Nanobody mutants against the Vibrio ribosome hibernation protein YfiA

Target, YfiA: MKLNITGKNIEITSAIRNHIESKFKKLEKWQTDIISCQTTFSEEPGKQMKFEAVIKVPKGQLIASAIHEDLYAAINEVEQKLERQLNKLQHKPDARRAEKPEVVEEE

Starting nanobody, numbered sequentially along the chain: QVQLVESGGGSVQAGGSLRLSCAASGQTSSIKSFGWFRQAPGKEREGVAALSIPYGLLYYADSVKGRFTVSLDNAKNTVYLQMNSLKPEDTALYYCAASVSYAGVLTSPSNADYWGQGTQVTVSA

This is the structural model for those sequences.
């Protein structure tokens, strides 16, 4: 997985980079051909931190963010949100089922 | 319950260097982050450089990146700002800030809990 770790003028340590890489490795069980993954850190009002990630996959782009007082908690929540989005992509009808017009209900 | 005292300000010609110090006293073990801010006359206070202790994160504003370095001496509870290649636009009152509850990098004044009195830096052309 190609992982770009960025913050607004923030230099990060190897400890933070390793944590993000370790957590996001779990996404590979849902999608093994992730094209790119960009992450961003920012300060939020009320003594909170925002973590955001954008992943590109063949079927599109997935985005998730979280705001927490604890940076690791924010990273974990974003990973869980991306897992849920990837899970929904796997459960979309395939080409034979996608030829049916309705995605909400099958007729 | 935390006091911050800046020192090291002064006057210098463009291209010169200064090193600011911010000594913390009181309940210093509770400090999670330090930030350097500056305010020029008629302007808003702006974040210059910052350090997060739990995460080891460093922040530099675009205007100072490559010229300024923030560092921490844990044993002395003192944070430093090394300012190299100074420009007249760096002229400002420089403040040290700390937070005991915010663990990220202090880029905005609103997340700081404690402030020093400021030390003047004047850079002449």
């Amino acid at each position: 997985m190609k992982l770009n770790i960025t913050g607004k003028n923030i230099e990060i340590t190897s400890a933070i980079r390793n944590h993000i890489e370790s957590k996001f490795k779990k996404l590979e069980k849902w999608q093994t051909d992730i094209i790119s993954c960009q992450t961003t850190f920012s300060e939020e009002p009320g003594k909170q931190m925002k973590f955001e990630a954008v992943i590109k996959v063949p079927k599109g782009q997935l985005i998730a963010s979280a705001i927490h007082e604890d940076l690791y908690a924010a990273i974990n929540e974003v990973e869980q949100k991306l897992e849920r989005q990837l899970n929904k992509l796997q459960h979309k009808p395939d080409a034979r089922r996608a030829e049916k017009p309705e995605v909400v209900e099958e007729e | 319950q935390v006091q911050l005292v800046e020192s090291g300000g002064g006057s210098v010609q463009a291209g010169g260097s200064l090193r600011l110090s911010c000594a913390a006293s009181g309940q210093t073990s509770s400090i999670k982050s330090f930030g350097w801010f500056r305010q020029a006359p008629g302007k808003e206070r702006e974040g210059v450089a910052a350090l997060s202790i739990p995460y080891g994160l460093l922040y530099y504003a675009d205007s100072v990146k490559g010229r300024f370095t923030v560092s921490l001496d844990n044993a002395k509870n003192t944070v430093y700002l090394q300012m190299n290649s100074l420009k007249p636009e760096d002229t400002a009152l420089y403040y040290c800030a700390a937070s005991v509850s915010y663990a990220g990098v202090l880029t905005s004044p609103s997340n700081a809990d404690y402030w020093g009195q400021g030390t003047q830096v004047t850079v002449s052309a």

All structures and binding effects described here are computed rather than measured, and may be mistaken.

Y55R+Y102F is predicted to impair binding severely. In the starting design, the first template, CDR2 residue Y55 rests against target I16, M49, L71 and Y72 and hydrogen-bonds to D70 and the L71 backbone. Y102 in CDR3 lies along target E43, K47, Q48 and M49. The mutant cannot be placed reliably on YfiA. A charged arginine may suit the largely hydrophobic patch poorly, but the loss of the Y102 hydroxyl could also contribute.

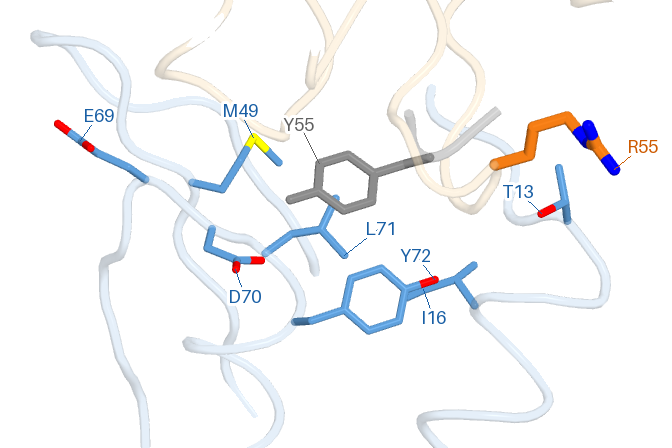
Y55R near target I16, M49, D70, L71 and Y72, with the old side chain in gray, the new one in orange and target residues in blue. Here and below, any dashes link polar atoms that lie close in one sampled model; the text goes by what most predictions agree on, which may be fewer bonds.

L58I+S108G outperforms the template in silico and replaces it. Position 58 in CDR2 pairs its backbone with that of target E11, and the backbone at 108 in CDR3 hydrogen-bonds to target E43. Both interactions persist, so these contacts do not explain the gain. Isoleucine may favor an extended strand, or glycine may ease the turn of the loop.

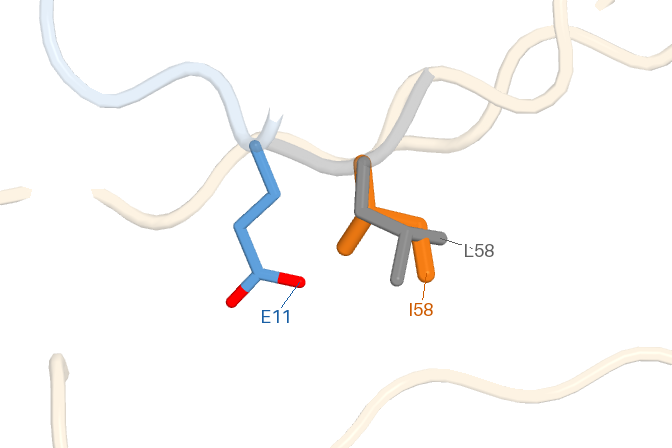
L58I beside target E11.

With Y55N+S101T, the model is predicted to bind far more weakly. No dependable binding mode emerges. Asparagine can form hydrogen bonds but lacks the ring that covers target M49, L71 and Y72. Threonine keeps the hydroxyl that binder S101 offers to target K47, while adding a methyl group. The lost ring seems the likelier cause, although the swaps are not separated.

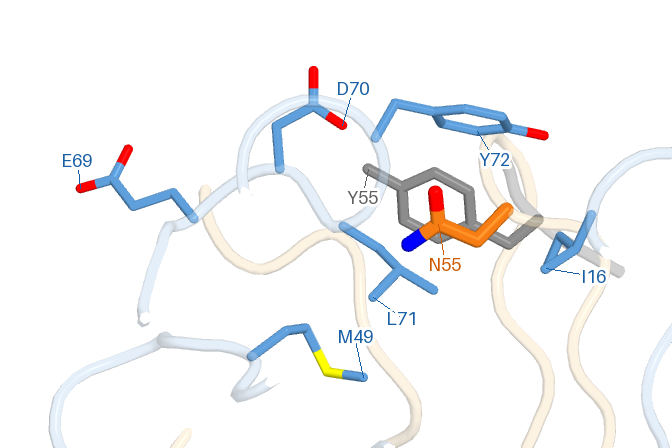
Y55N with target I16, M49, D70, L71 and Y72.

S99D+G108S is strongly disfavored by the calculation. The template's S99, in CDR3, only grazes target K47, and G108 bonds to target E43 through its backbone; the mutant's position is too uncertain to assign contacts. Serine at 108 was compatible with the starting complex, which casts suspicion on the aspartate. It might disturb the loop despite the nearby positive charge.

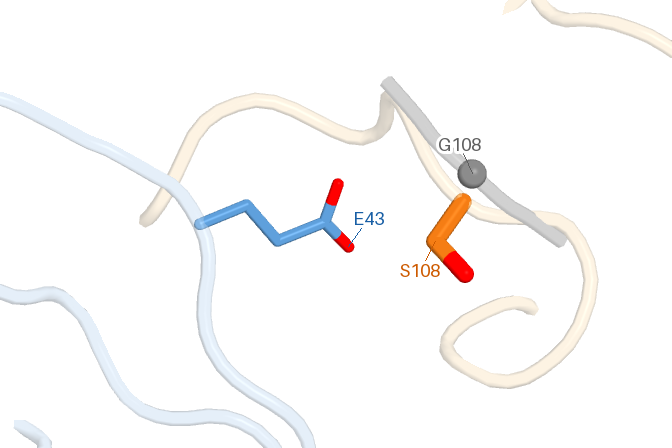
G108S near target E43, with the mutant laid onto the template's pose.

I58L+N111E is computed to be highly unfavorable. Binder residue 58 retains its backbone pairing with target E11. In CDR3, N111 hydrogen-bonds to target E43 and the backbone of E44 and K47, whereas glutamate loses these bonds and brings a negative charge close to E43. CDR2 also shifts, gaining contacts with target T13 and F41 while Y55 leaves target M49. Charge repulsion is a plausible explanation.

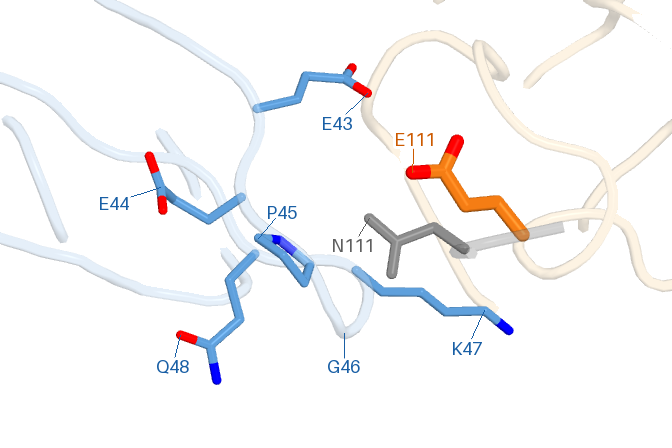
N111E beside target residues E43 to Q48.

L57M+I58K is predicted to improve binding and becomes the template, with G108 carried forward. L57 in CDR2 touches target I10, I12 and I16; methionine keeps these contacts and reaches L71 as well. K58 preserves the backbone pairing with target E11, with no salt bridge evident, and framework K65 now leans against target N9. The longer, flexible methionine may fill the hydrophobic patch better, though lysine could share the credit.

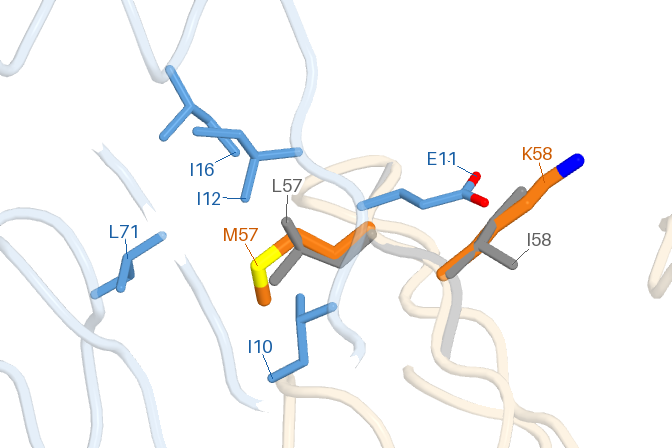
L57M+I58K with target I10, E11, I12, I16 and L71.

Y102D+N111D underperforms in silico by a wide margin. The swaps remove the ring lying against target K47 and M49 and the amide that bonds to target E43 and the backbone of E44, G46 and K47. No credible complex is obtained. Both aspartates would sit near target E43, and neither side chain can normally donate a hydrogen bond.

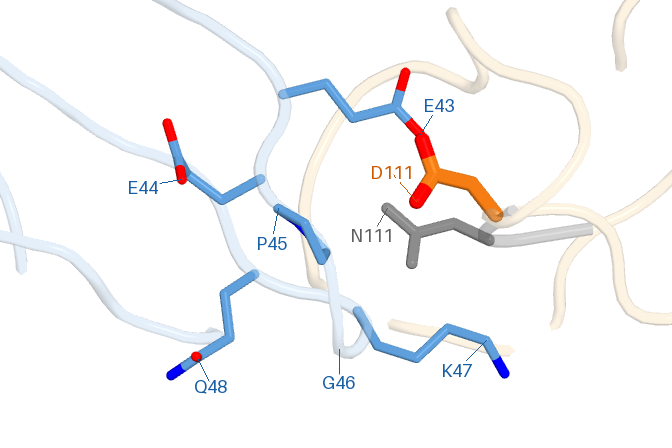
N111D near target residues E43 to Q48, with the mutant superimposed on the template's pose.

The calculation strongly disfavors V105I+G108P. Isoleucine at CDR3 position 105 touches target I10 just as valine does. Proline, however, has no backbone NH, and the bond from position 108 to target E43 disappears. Binder Y102 and the T107 backbone also lose hold of E43, and binder K65 leaves target N9. This pattern suggests that proline disrupts the loop around the glutamate, although an effect of isoleucine is not excluded.

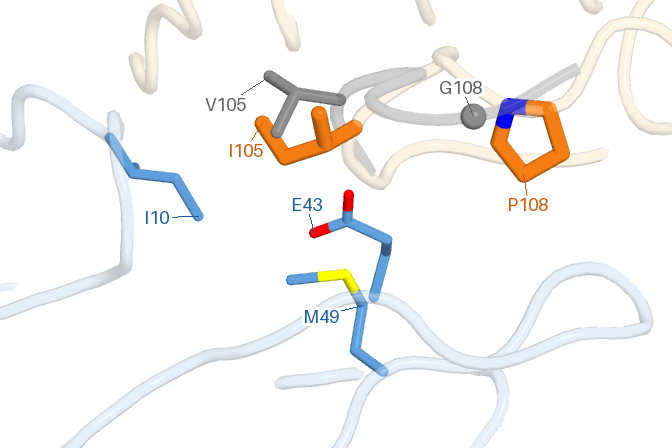
V105I+G108P with target I10, E43 and M49.

M57L+K58L is predicted to bind more weakly than the template. Leucine at 57 still meets target I10, I12 and I16 but no longer reaches L71. Leucine at 58 keeps the backbone pairing and adds contact with target E11, evidently without making up the difference. The result is consistent with a benefit from methionine's reach, from lysine's charge near the acidic E11, or from both.

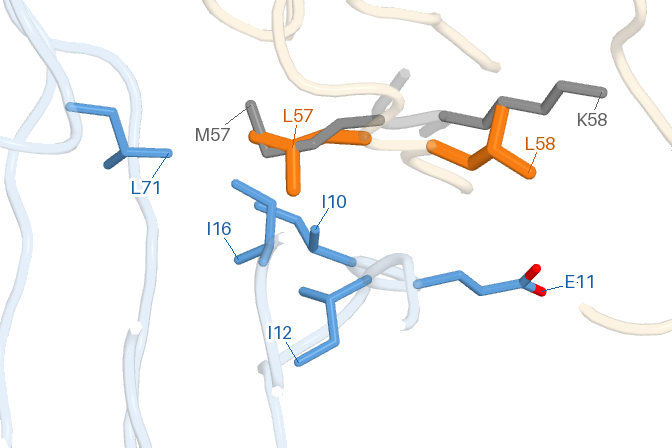
M57L+K58L with target I10, E11, I12, I16 and L71.

Y102F+N111Y is predicted to impair binding substantially. F102 remains against target E43, K47 and M49 but loses Q48. Y111 still bonds to the target backbone at G46 and K47, yet gives up asparagine's bonds to E43 and E44. The binder's T107 backbone also releases target E43, and Y55 and K65 lose target M49 and N9, respectively. The bulky ring at 111 may fit poorly where a compact amide bridges several partners.

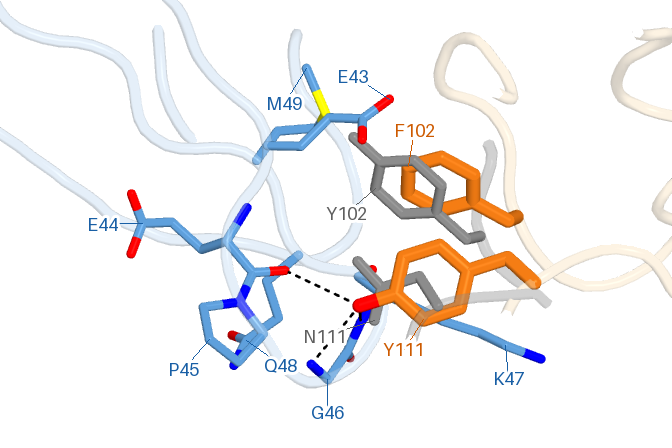
Y102F+N111Y beside target residues E43 to M49.

For G108S+N111D, the computed effect is very unfavorable. S108 makes no persistent contact with YfiA, and D111 merely brushes target K47, abandoning the hydrogen bonds of asparagine. The binder's T107 backbone loses target E43 too. Aspartate is nearly the same shape as asparagine, and S108 bonded to E43 in the starting design, so replacing a donor with a negative charge is probably the main problem.

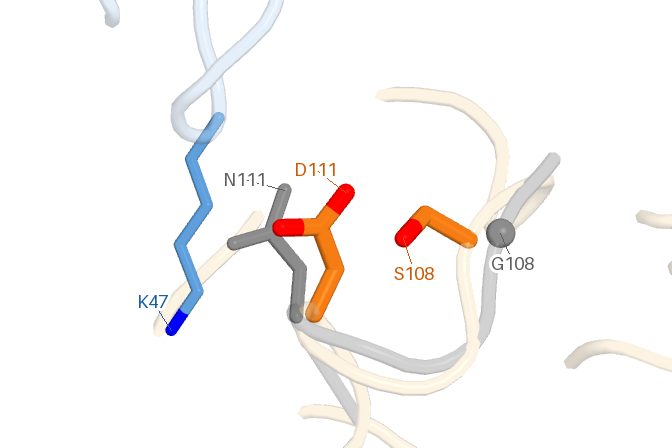
G108S+N111D near target K47, with the template laid onto the mutant's pose.

Y102M+T107I falls far short of the template in silico. M102 keeps contact with target E43 and K47 but not Q48 or M49. In CDR3, T107 bonds to target E43 through both backbone and hydroxyl; isoleucine retains the backbone bond but sets a hydrocarbon beside the carboxylate. Binder Y55 and M57 also lose target M49 and I12, respectively. Reduced aromatic coverage and the missing hydroxyl could each be costly.

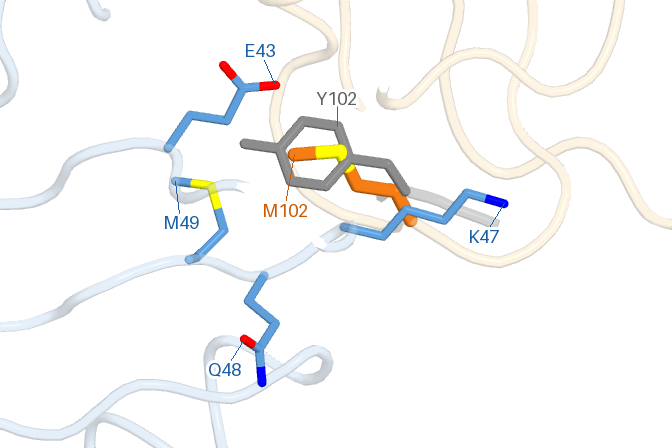
Y102M with target E43, K47, Q48 and M49.

S99I+Y102T is predicted to bind much more weakly. The calculation does not settle on a reliable complex. Threonine is probably too short to span the target surface from E43 to M49 as tyrosine does. Isoleucine adds branched bulk where binder S99 scarcely meets target K47, and might crowd the base of CDR3.

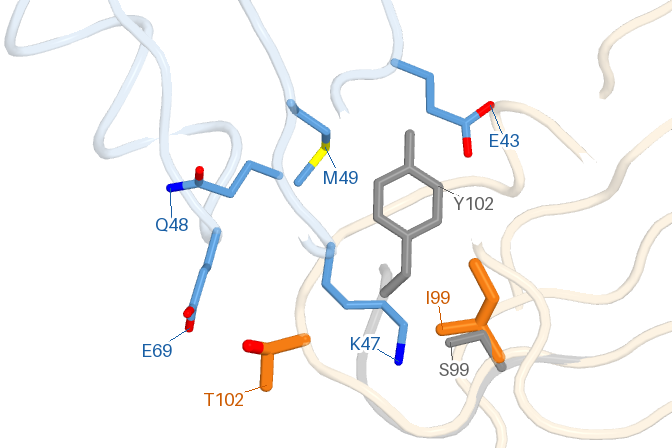
S99I+Y102T near target E43, K47, Q48, M49 and E69, with the mutant placed on the template's pose.

Y55W+L106V is heavily disfavored by the calculation, which leaves the mutant's binding mode unresolved. Tryptophan is aromatic, but it is larger than Y55 and lacks the hydroxyl suited to target D70 and the L71 backbone. L106 in CDR3 has only marginal contact with target E43, though it may support the loop. Together with the arginine and asparagine mutants, this suggests that position 55 needs tyrosine's combination of shape and polarity.

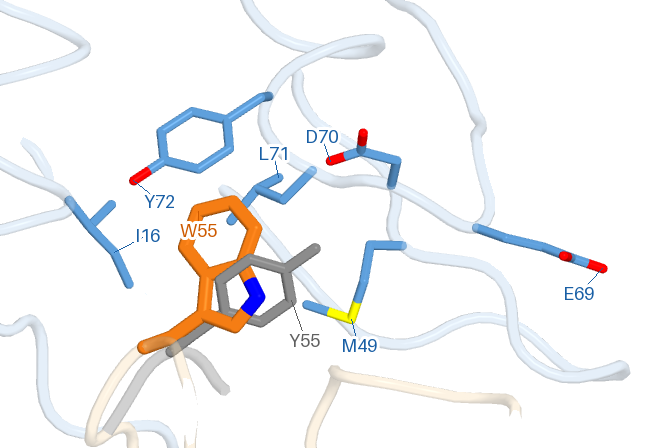
Y55W with target I16, M49, D70, L71 and Y72.

M57Q+G104T is computed to be markedly unfavorable, and no trustworthy placement is found. Glutamine resembles methionine in length but would bring a polar amide among target I10, I12, I16 and L71. G104 in CDR3 lies at the edge of contact with target M49, where threonine could clash or restrict the backbone. Either swap might account for the loss.

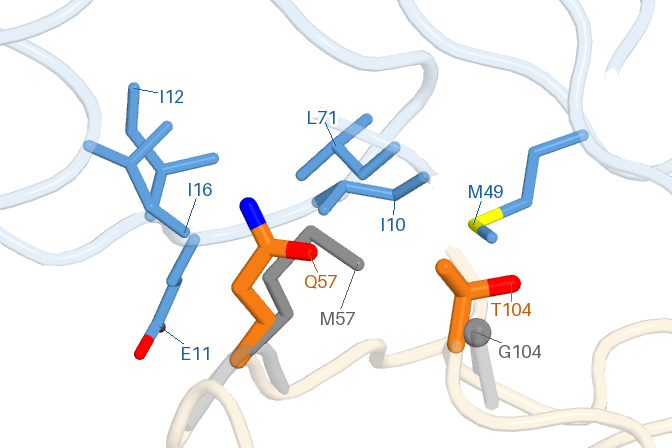
M57Q+G104T near target I10, I12, I16, M49 and L71, with the mutant overlaid on the template's pose.

A large drop in binding is predicted for S99Q+T107N. Q99, like serine, only skims target K47, while N107 loses threonine's bonds to target E43 and finds no lasting partner. Binder G108 and N111 also stop bonding to E43, and Y102 and the V105 backbone bond to it instead. CDR3 thus appears to rearrange around the glutamate, and the replacement bonds seem not to compensate.

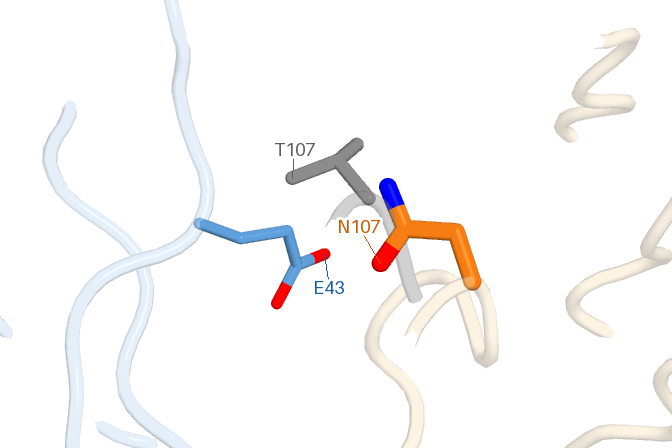
T107N beside target E43.

S99N+Y102I greatly underperforms in silico. Its placement on YfiA is too uncertain to interpret. Isoleucine is hydrophobic but lacks the flat face that Y102 presents to target K47, Q48 and M49. Asparagine enlarges binder position 99, which has little direct contact with the target. Neither swap is tested alone, so their shares remain unknown.

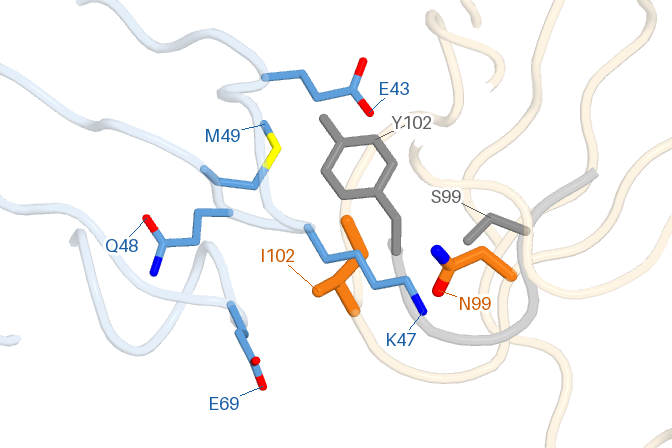
S99N+Y102I with target E43, K47, Q48, M49 and E69.

The best design overall carries L57M+L58K+S108G relative to the start. It is predicted to bind more tightly than the starting nanobody, with moderate confidence in the modelled interface.

Final nanobody: QVQLVESGGGSVQAGGSLRLSCAASGQTSSIKSFGWFRQAPGKEREGVAALSIPYGMKYYADSVKGRFTVSLDNAKNTVYLQMNSLKPEDTALYYCAASVSYAGVLTGPSNADYWGQGTQVTVSA

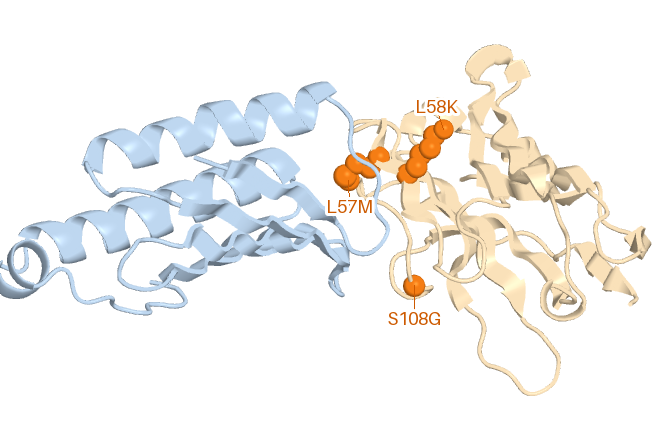
The final complex, with YfiA in pale blue, the nanobody in pale orange and side chains that differ from the start as orange spheres.

Against this face of YfiA, the predictions favor a binder that covers a hydrophobic patch and pairs with the adjacent backbone. Binder position 55 suits tyrosine, which meets target M49, L71 and Y72 and bonds to D70. Position 57 suits a flexible hydrophobic side chain, with methionine reaching target I10, I12, I16 and L71. The binder backbone at 58 and 60 pairs with target E11 and N9, and the favored design has lysine at 58.

In CDR3, the predictions favor hydrogen-bond donors around target E43: the T107 hydroxyl, the backbone at 107 and 108, and the compact N111 amide, which also engages the target backbone at E44, G46 and K47. Binder Y102 supplies a broad aromatic surface, while S101 and D113 meet target K47 with a hydrogen bond and a salt bridge. The calculations argue against acidic or bulky residues at 111, proline at 108, glutamine at 57, larger residues at 99 and 104, and replacing Y55, Y102 or T107. Because every mutant combines two swaps, these preferences for individual positions remain inferences.